The site on this target, a transcriptional coactivator p15 (PC4) C-terminal domain-containing protein from Rhodobacterales, poses a problem of mixed chemistry. Its strands set arginines beside acidic and aromatic side chains, and an adjoining loop carries more negative charge, so an antibody Fv must accommodate both signs of charge and some greasy surface at once. All structures and binding effects here are predictions from modelled interfaces, not measurements.

The target sequence: MQLAIIPKNQREEIRLSLDDYKGMQLVNLRIWFKADDGEFRPSQKGIAFKAELLPAVLEGLQAAQKGGTA

The starting Fv: VH: QVQLQQSGAELSKPGASVKMSCKASGYTFTSKAIHWIKQRPGQGLEWIGYINLKSGKTEYNQNFKDKATLTADKSSSTAYMELSSLTSEDSAVYYCARLTLTAAYWGQGTTLTVSS VL: DIQLTQSPSSLAVSAGDNVTMSCKSSQSLTLDDFPNSFLAWYQQKPGQSPKLLIYWASNRASGVPDRFTGSGSGTDFTLTISRVQVEDLAIYYCHQDLSGYTFGGGTKLEIK

Modelled complex:
């Protein structure tokens, strides 16, 4: 299930998805690129992690939004 | 709605060339590729190549790079395939298609018969 | 170059049967840490253009009945048709689009 598509530049976008993989809920955060055929395709640049890790990931991202300070 | 309308049947002689067309219509199709696929009678599907209608960029199956030439007319949203030096092995139905990772839209096919 | 090998080449079953067919890829059809494989299934009924049934190995295309199920990942993929109908008479092709565009040789399904 695709949750977000964020333009990065003219040929790339960041996509966030939640997928069922081998019985696990995985969050995928990945660069997609516009290929020569005009379609966006997933690149090798990405990570996947269990959805149970989201609270820790969100905490880190919130800290980054505040410039890394409390 | 994406629609692909292909040109009519062709009857050709060995050694000649033939050019067939695929007119695309529908939302935002000019920035997308049109693929061409060969199917001989009673045989499977064989990918020939694609052309991006906007950029003109192409990719070919190596088996067809000396046989097929893909071109496009962006203003009419039409892709063309020219087959050269025809032989009986070129007798087939030729499809154009828009193929994405999650969807596919196929033309009705153009039948080419090469006979002496 | 990625090769796709389908088996069996043909089969005949009675209406209402469940059928399974295989597609094997010479190379893995996925990316590191990516949940989907770049494998599709097409149905071609006699005299018709091919129709997309399954994309990304297991996702049904719009309007495809749920009796069509795609499964597998990496190099080994399966299309299963439960409660086969007479209108399922067709040739079924697998297709990869990870690197280039390749069709398998097809599996012909006949209904006795």

Numbering runs sequentially along each chain. Binder residues are marked HC or LC, for heavy or light chain, and unmarked residues are the target's. The starting design is the first baseline.

The first mutant makes three LC swaps: L to M at position 31, D to I at 33 and F to L at 38. LC L31 rests against P42 and Q44, the backbone of LC D33 hydrogen-bonds to N28 and R30, and LC F38 contacts P42. Predicted affinity decreases sharply. The model cannot place the mutant reliably, so no new contacts can be read.

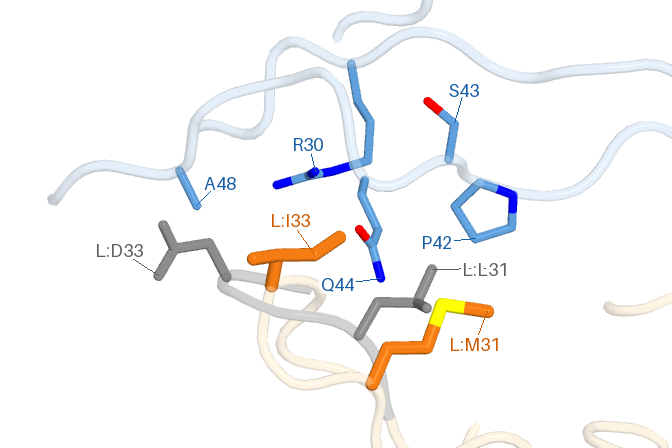
LC D to I at 33 and L to M at 31 near target R30, P42 and Q44, with old side chains gray, new ones orange and target residues blue. Each close-up shows one of several predicted models, with close polar atoms joined by dashes; a bond that most other predictions lack is treated as absent in the text.

Next come T to I at HC position 100, which lies against E39, and L to N at LC 98, whose backbone bonds to R41. The mutant ranks far lower, with an uncertain pose. Isoleucine may be a poor neighbor for the carboxylate, though the swaps are not separated.

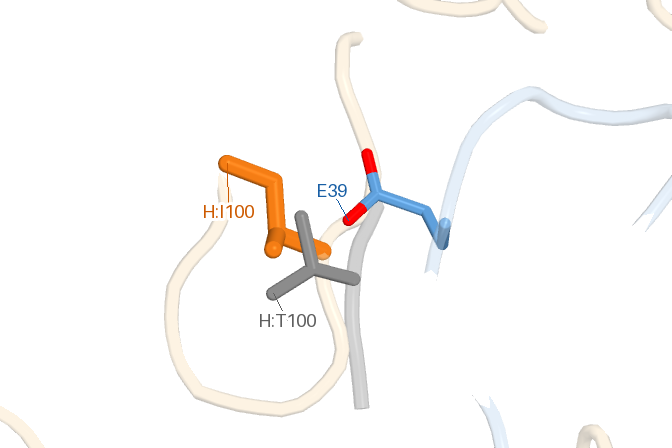
HC T to I at 100 beside target E39.

HC Y50 covers D36 and D37, HC N52 bonds to the D36 backbone, and LC F34 sits among R30, W32 and P42. Swapping Y to I at HC 50, N to H at HC 52 and F to S at LC 34 makes binding much less likely, by the model. No dependable interface emerges; losing two aromatic rings plausibly removes too much packing.

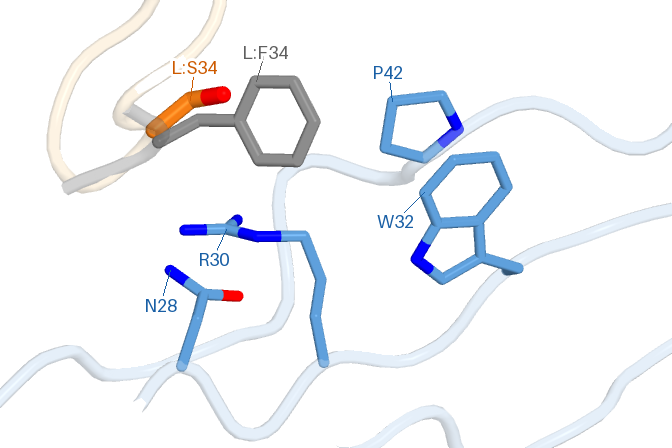
LC F to S at 34, laid onto the earlier pose, with target R30, W32 and P42.

Another mutant has L to K at HC 101, F to A at LC 34 and F to K at LC 38. The leucine touches R41, and the phenylalanines flank P42. It is predicted to bind far more weakly and has no settled pose. Two lysines near R41 could bring repulsion on top of lost hydrophobic contact.

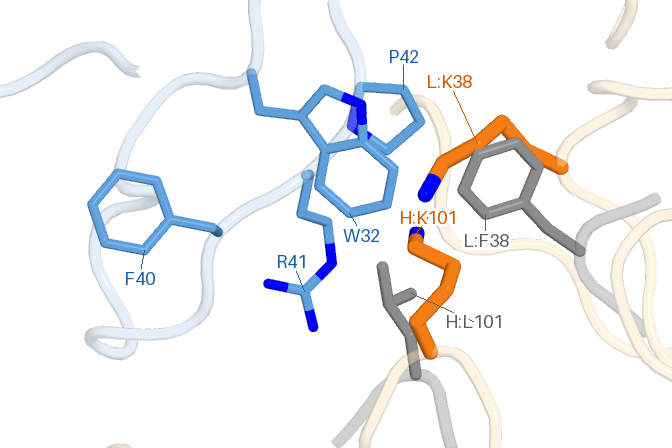
HC L to K at 101 and LC F to K at 38 near target W32, R41 and P42.

K to N at HC 57 is then combined with L to G at LC 31 and F to W at LC 34. The lysine forms a salt bridge with D36, close to the like-charged R11, while both LC residues meet P42. The mutant ranks much lower, and its placement is too doubtful to interpret. Even an aromatic replacement at LC 34 does not preserve the pose in this company.

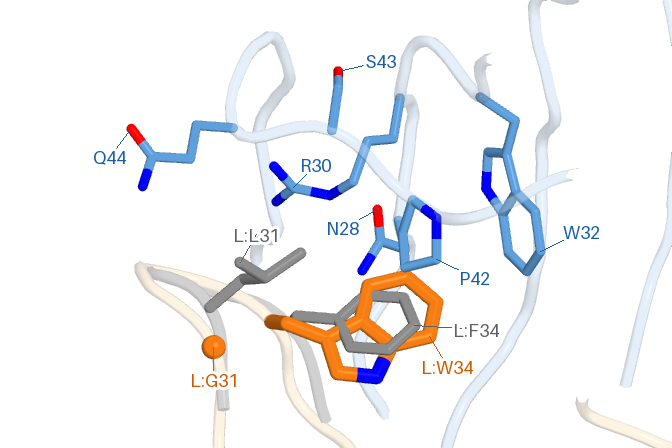
LC F to W at 34 and L to G at 31 near target R30, W32, P42 and Q44.

The next swaps are T to P at HC 100, beside E39; P to I at LC 35, against D19 and Y21; and Y to R at LC 101, which hydrogen-bonds to D37. Predicted affinity falls steeply, with no trustworthy pose. Adding one proline and removing another may reshape both HC CDR3 and LC CDR1.

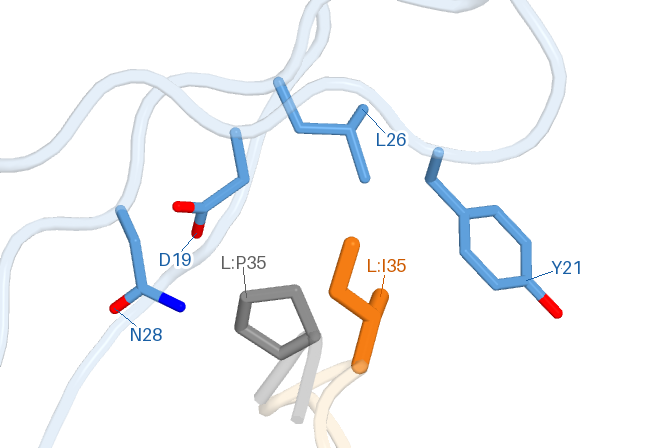
LC P to I at 35 near target D19, Y21 and N28.

Y to N at HC 50 and K to R at HC 57 alter two partners of D36, while L to G at LC 98 alters a residue bonded to R41. This mutant is predicted to bind more weakly. HC R57 keeps the salt bridge and remains near R11, but HC N50 only grazes D37 and LC G98 scarcely reaches R41. HC E59 also comes close to the like-charged D36. Thinner packing and that repulsion probably contribute.

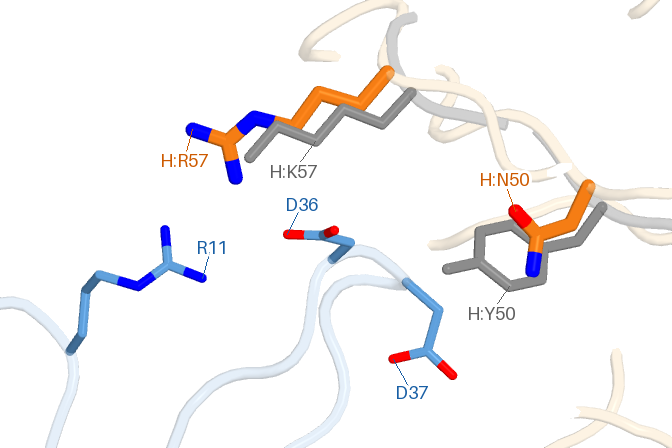
HC K to R at 57 and Y to N at 50 with target R11, D36 and D37.

HC K32 pairs with E39 and bonds to the G38 backbone. It is swapped K to R, alongside L to Y at HC 101, next to R41, and P to V at LC 35, next to D19 and Y21. The mutant is far less likely to bind, by the model. Charge is conserved, so shape may be the trouble, but there is no reliable pose to check.

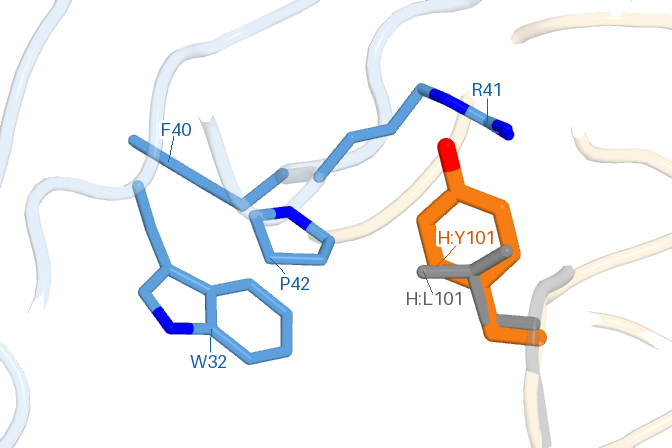
HC L to Y at 101, laid onto the earlier pose, with target W32, R41 and P42.

Now K to Y at HC 57, the salt-bridge partner of D36, joins D to Y at LC 97, whose backbone bonds to R41. Predicted affinity increases, and this becomes the baseline. HC Y57 lies against D36 without the salt bridge or the positive charge near R11. LC Y97 retains the backbone bond, and LC W56 leaves W32. These contacts do not clearly explain the gain.

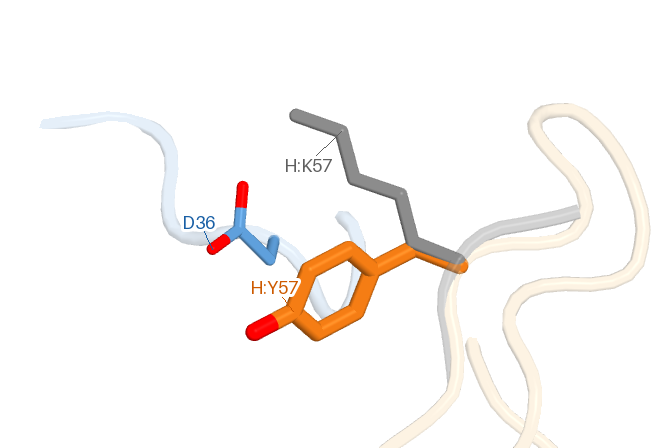
HC K to Y at 57 beside target D36.

On this baseline, HC A33 contacts D37, HC T100 contacts E39, and LC D33 adds I47 and A48 to its backbone partners N28 and R30. The swaps are A to K at HC 33, T to R at HC 100 and D to N at LC 33. The mutant ranks far lower and cannot be placed with confidence. Long basic side chains may not fit here, despite the nearby acids.

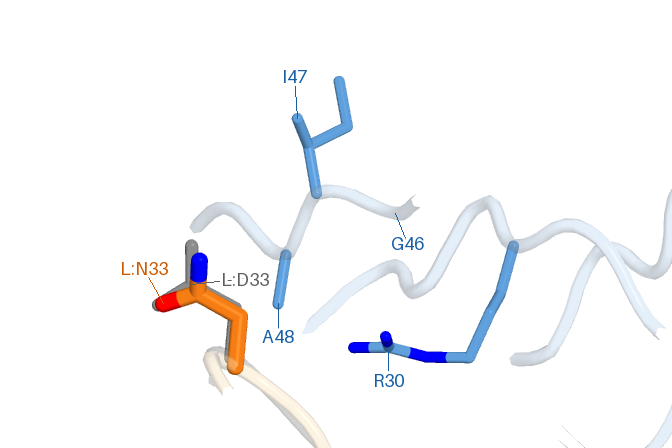
LC D to N at 33 near target R30, I47 and A48.

The following mutant carries S to T at HC 55, L to H at HC 101 and Y to N at LC 101. The serine brushes D36, the leucine meets W32 and R41, and the tyrosine lightly touches D37 and R41. Predicted affinity decreases. HC H101 trades W32 for E39, while HC T55 and LC N101 make no lasting contact. LC L31, D32 and D33 also lose contacts with Q44, R30 and I47 respectively, suggesting that the Fv sits differently.

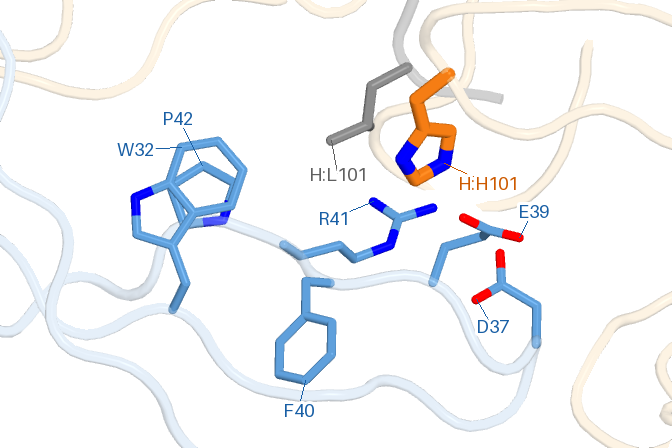
HC L to H at 101 among target W32, E39 and R41.

Y to K at HC 57, against D36, comes with D to G at LC 32, whose backbone bonds to R30, and N to H at LC 36, which has no regular partner. The mutant is predicted to bind more tightly and is carried forward. HC K57 restores its salt bridge, LC H36 hydrogen-bonds to D19, and LC G32 makes no lasting contact. LC D33 exchanges its backbone bonds and I47 contact for a salt bridge with R30, LC P35 reaches N28, and HC K32 regains the G38 backbone. Glycine may let the LC loop settle into better polar pairings.

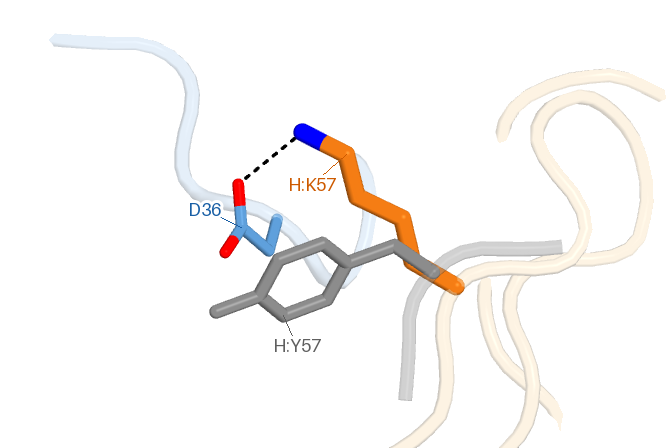
HC Y to K at 57 beside target D36.

Three HC swaps follow: Y to A at 50, against D37; S to K at 55, at the edge of D36; and L to I at 101, against W32 and R41. The mutant ranks lower. HC A50 and K55 find no steady partner, and HC I101 keeps only W32, although LC W56 picks up P42. Uncovering D37 and R41 is a plausible cost.

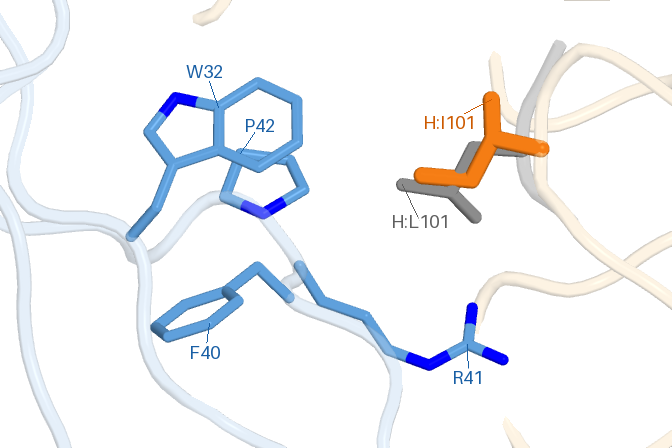
HC L to I at 101 near target W32 and R41.

Next are A to S at HC 33, which meets D37 backbone to backbone; D to Q at LC 33, paired with R30; and F to L at LC 38, on P42. Binding is predicted to be much weaker. HC S33 still bonds to the D37 backbone, but LC Q33 offers R30 only a backbone bond, and LC L38 leaves P42 and just skims R41. HC K32 loses G38, while LC W56 gains W32. The missing salt bridge and ring contact probably matter.

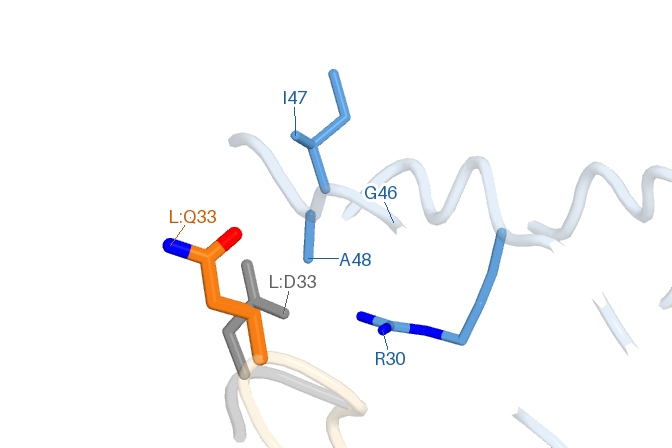
LC D to Q at 33 near target R30, I47 and A48.

N to H at HC 52, the partner of the D36 backbone, is paired with P to W at LC 35, which nestles against D19, Y21 and N28. The mutant ranks far lower. HC H52 leans on D37 without the hydrogen bond, and LC W35 keeps Y21 but exchanges D19 and N28 for L26 and A48. Extra bulk seems a poor substitute for the original fit.

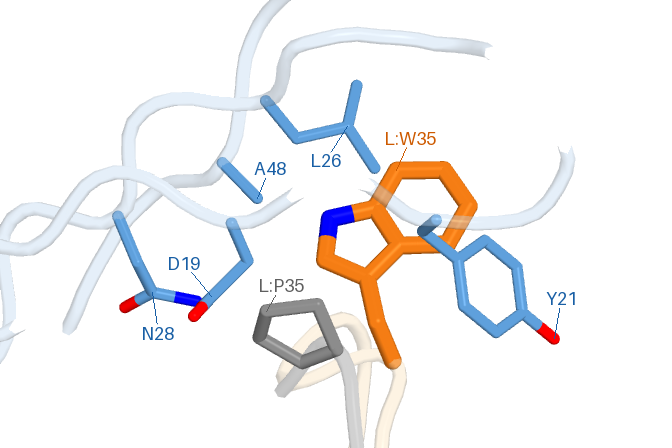
LC P to W at 35 among target D19, Y21, L26, N28 and A48.

Then come T to S at HC 100, against E39; T to G at LC 30, which has no steady contact; and H to R at LC 36, bonded to D19. The mutant is more likely to bind, by the model, and takes over as the baseline. HC S100 hydrogen-bonds to E39, and LC R36 forms a salt bridge with D19 and a hydrogen bond with S17. LC G30 stays clear of the target, and HC L101 loses W32. Better partners for the two carboxylates likely outweigh that loss.

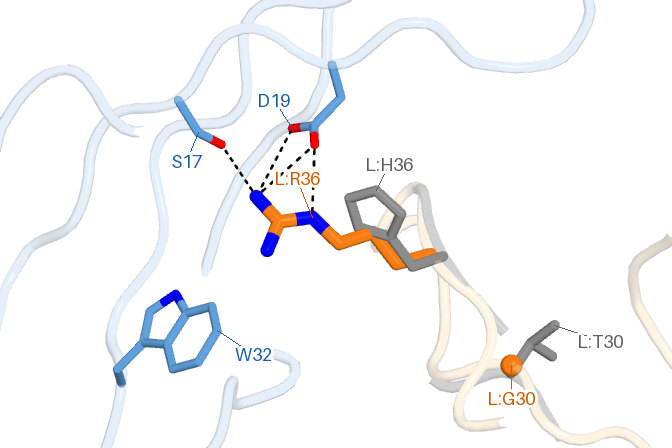
LC H to R at 36 and T to G at 30 with target S17, D19 and W32.

Another combination is K to N at HC 32, paired with E39; N to I at HC 52, bonded to the D36 backbone; and R to Y at LC 36, holding S17 and D19. Predicted affinity drops sharply. HC N32 bonds to D37 backbone to backbone, HC I52 merely rests against D36 and D37, and LC Y36 hydrogen-bonds to D19 alone. HC L101 gains E39, but HC S100 loses its bond there, as does LC Y101 with R41. Neutral contacts apparently cannot replace the salt bridges.

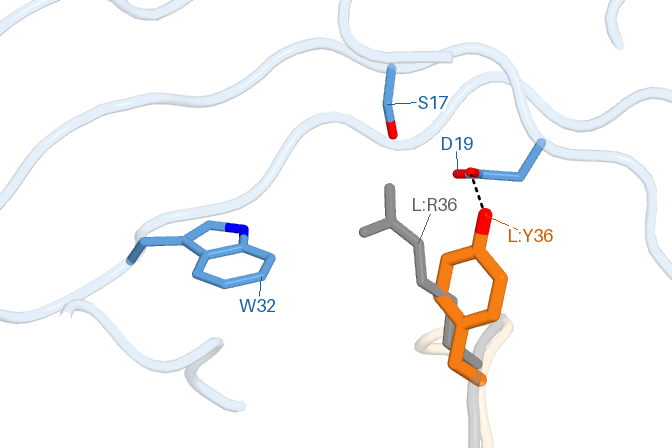
LC R to Y at 36 near target S17 and D19.

The best design is therefore the baseline carrying T to S at HC 100 and, in the LC, T to G at 30, D to G at 32, N to R at 36 and D to Y at 97, with HC 57 back to lysine. It ranks far above the start, and its modelled interface is confident.

Its sequence: VH: QVQLQQSGAELSKPGASVKMSCKASGYTFTSKAIHWIKQRPGQGLEWIGYINLKSGKTEYNQNFKDKATLTADKSSSTAYMELSSLTSEDSAVYYCARLSLTAAYWGQGTTLTVSS VL: DIQLTQSPSSLAVSAGDNVTMSCKSSQSLGLGDFPRSFLAWYQQKPGQSPKLLIYWASNRASGVPDRFTGSGSGTDFTLTISRVQVEDLAIYYCHQYLSGYTFGGGTKLEIK

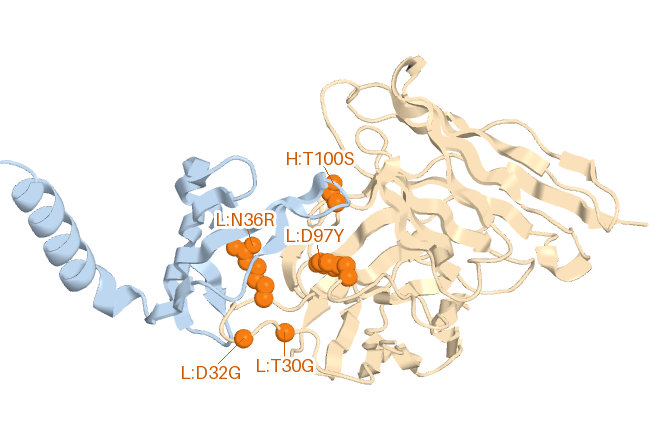
The final complex, with the target pale blue, the binder pale orange and side chains that differ from the start as orange spheres.

The predictions favor charges matched locally: lysine at HC 32 for E39, arginine at LC 36 for D19 and S17, and aspartate at LC 33 for R30. Lysine at HC 57 pairs with D36, though tyrosine also appears in an improved mutant. Around the acidic loop they favor small residues, with alanine at HC 33, asparagine at HC 52 and serine at HC 100, plus tyrosines at HC 50 and LC 101 beside D37. Hydrophobic contact comes from LC L31, F34 and F38 around P42, LC P35 against Y21, and HC L101 against R41, which also bonds to the backbone of LC Y97.

They disfavor stripping those rings, neutralizing the E39, D19 or R30 salt bridges, enlarging HC 52 or LC 35, and adding positive charge simply because an acid is near. Since every mutant combines swaps, these preferences describe combinations, and none is established for a single position alone.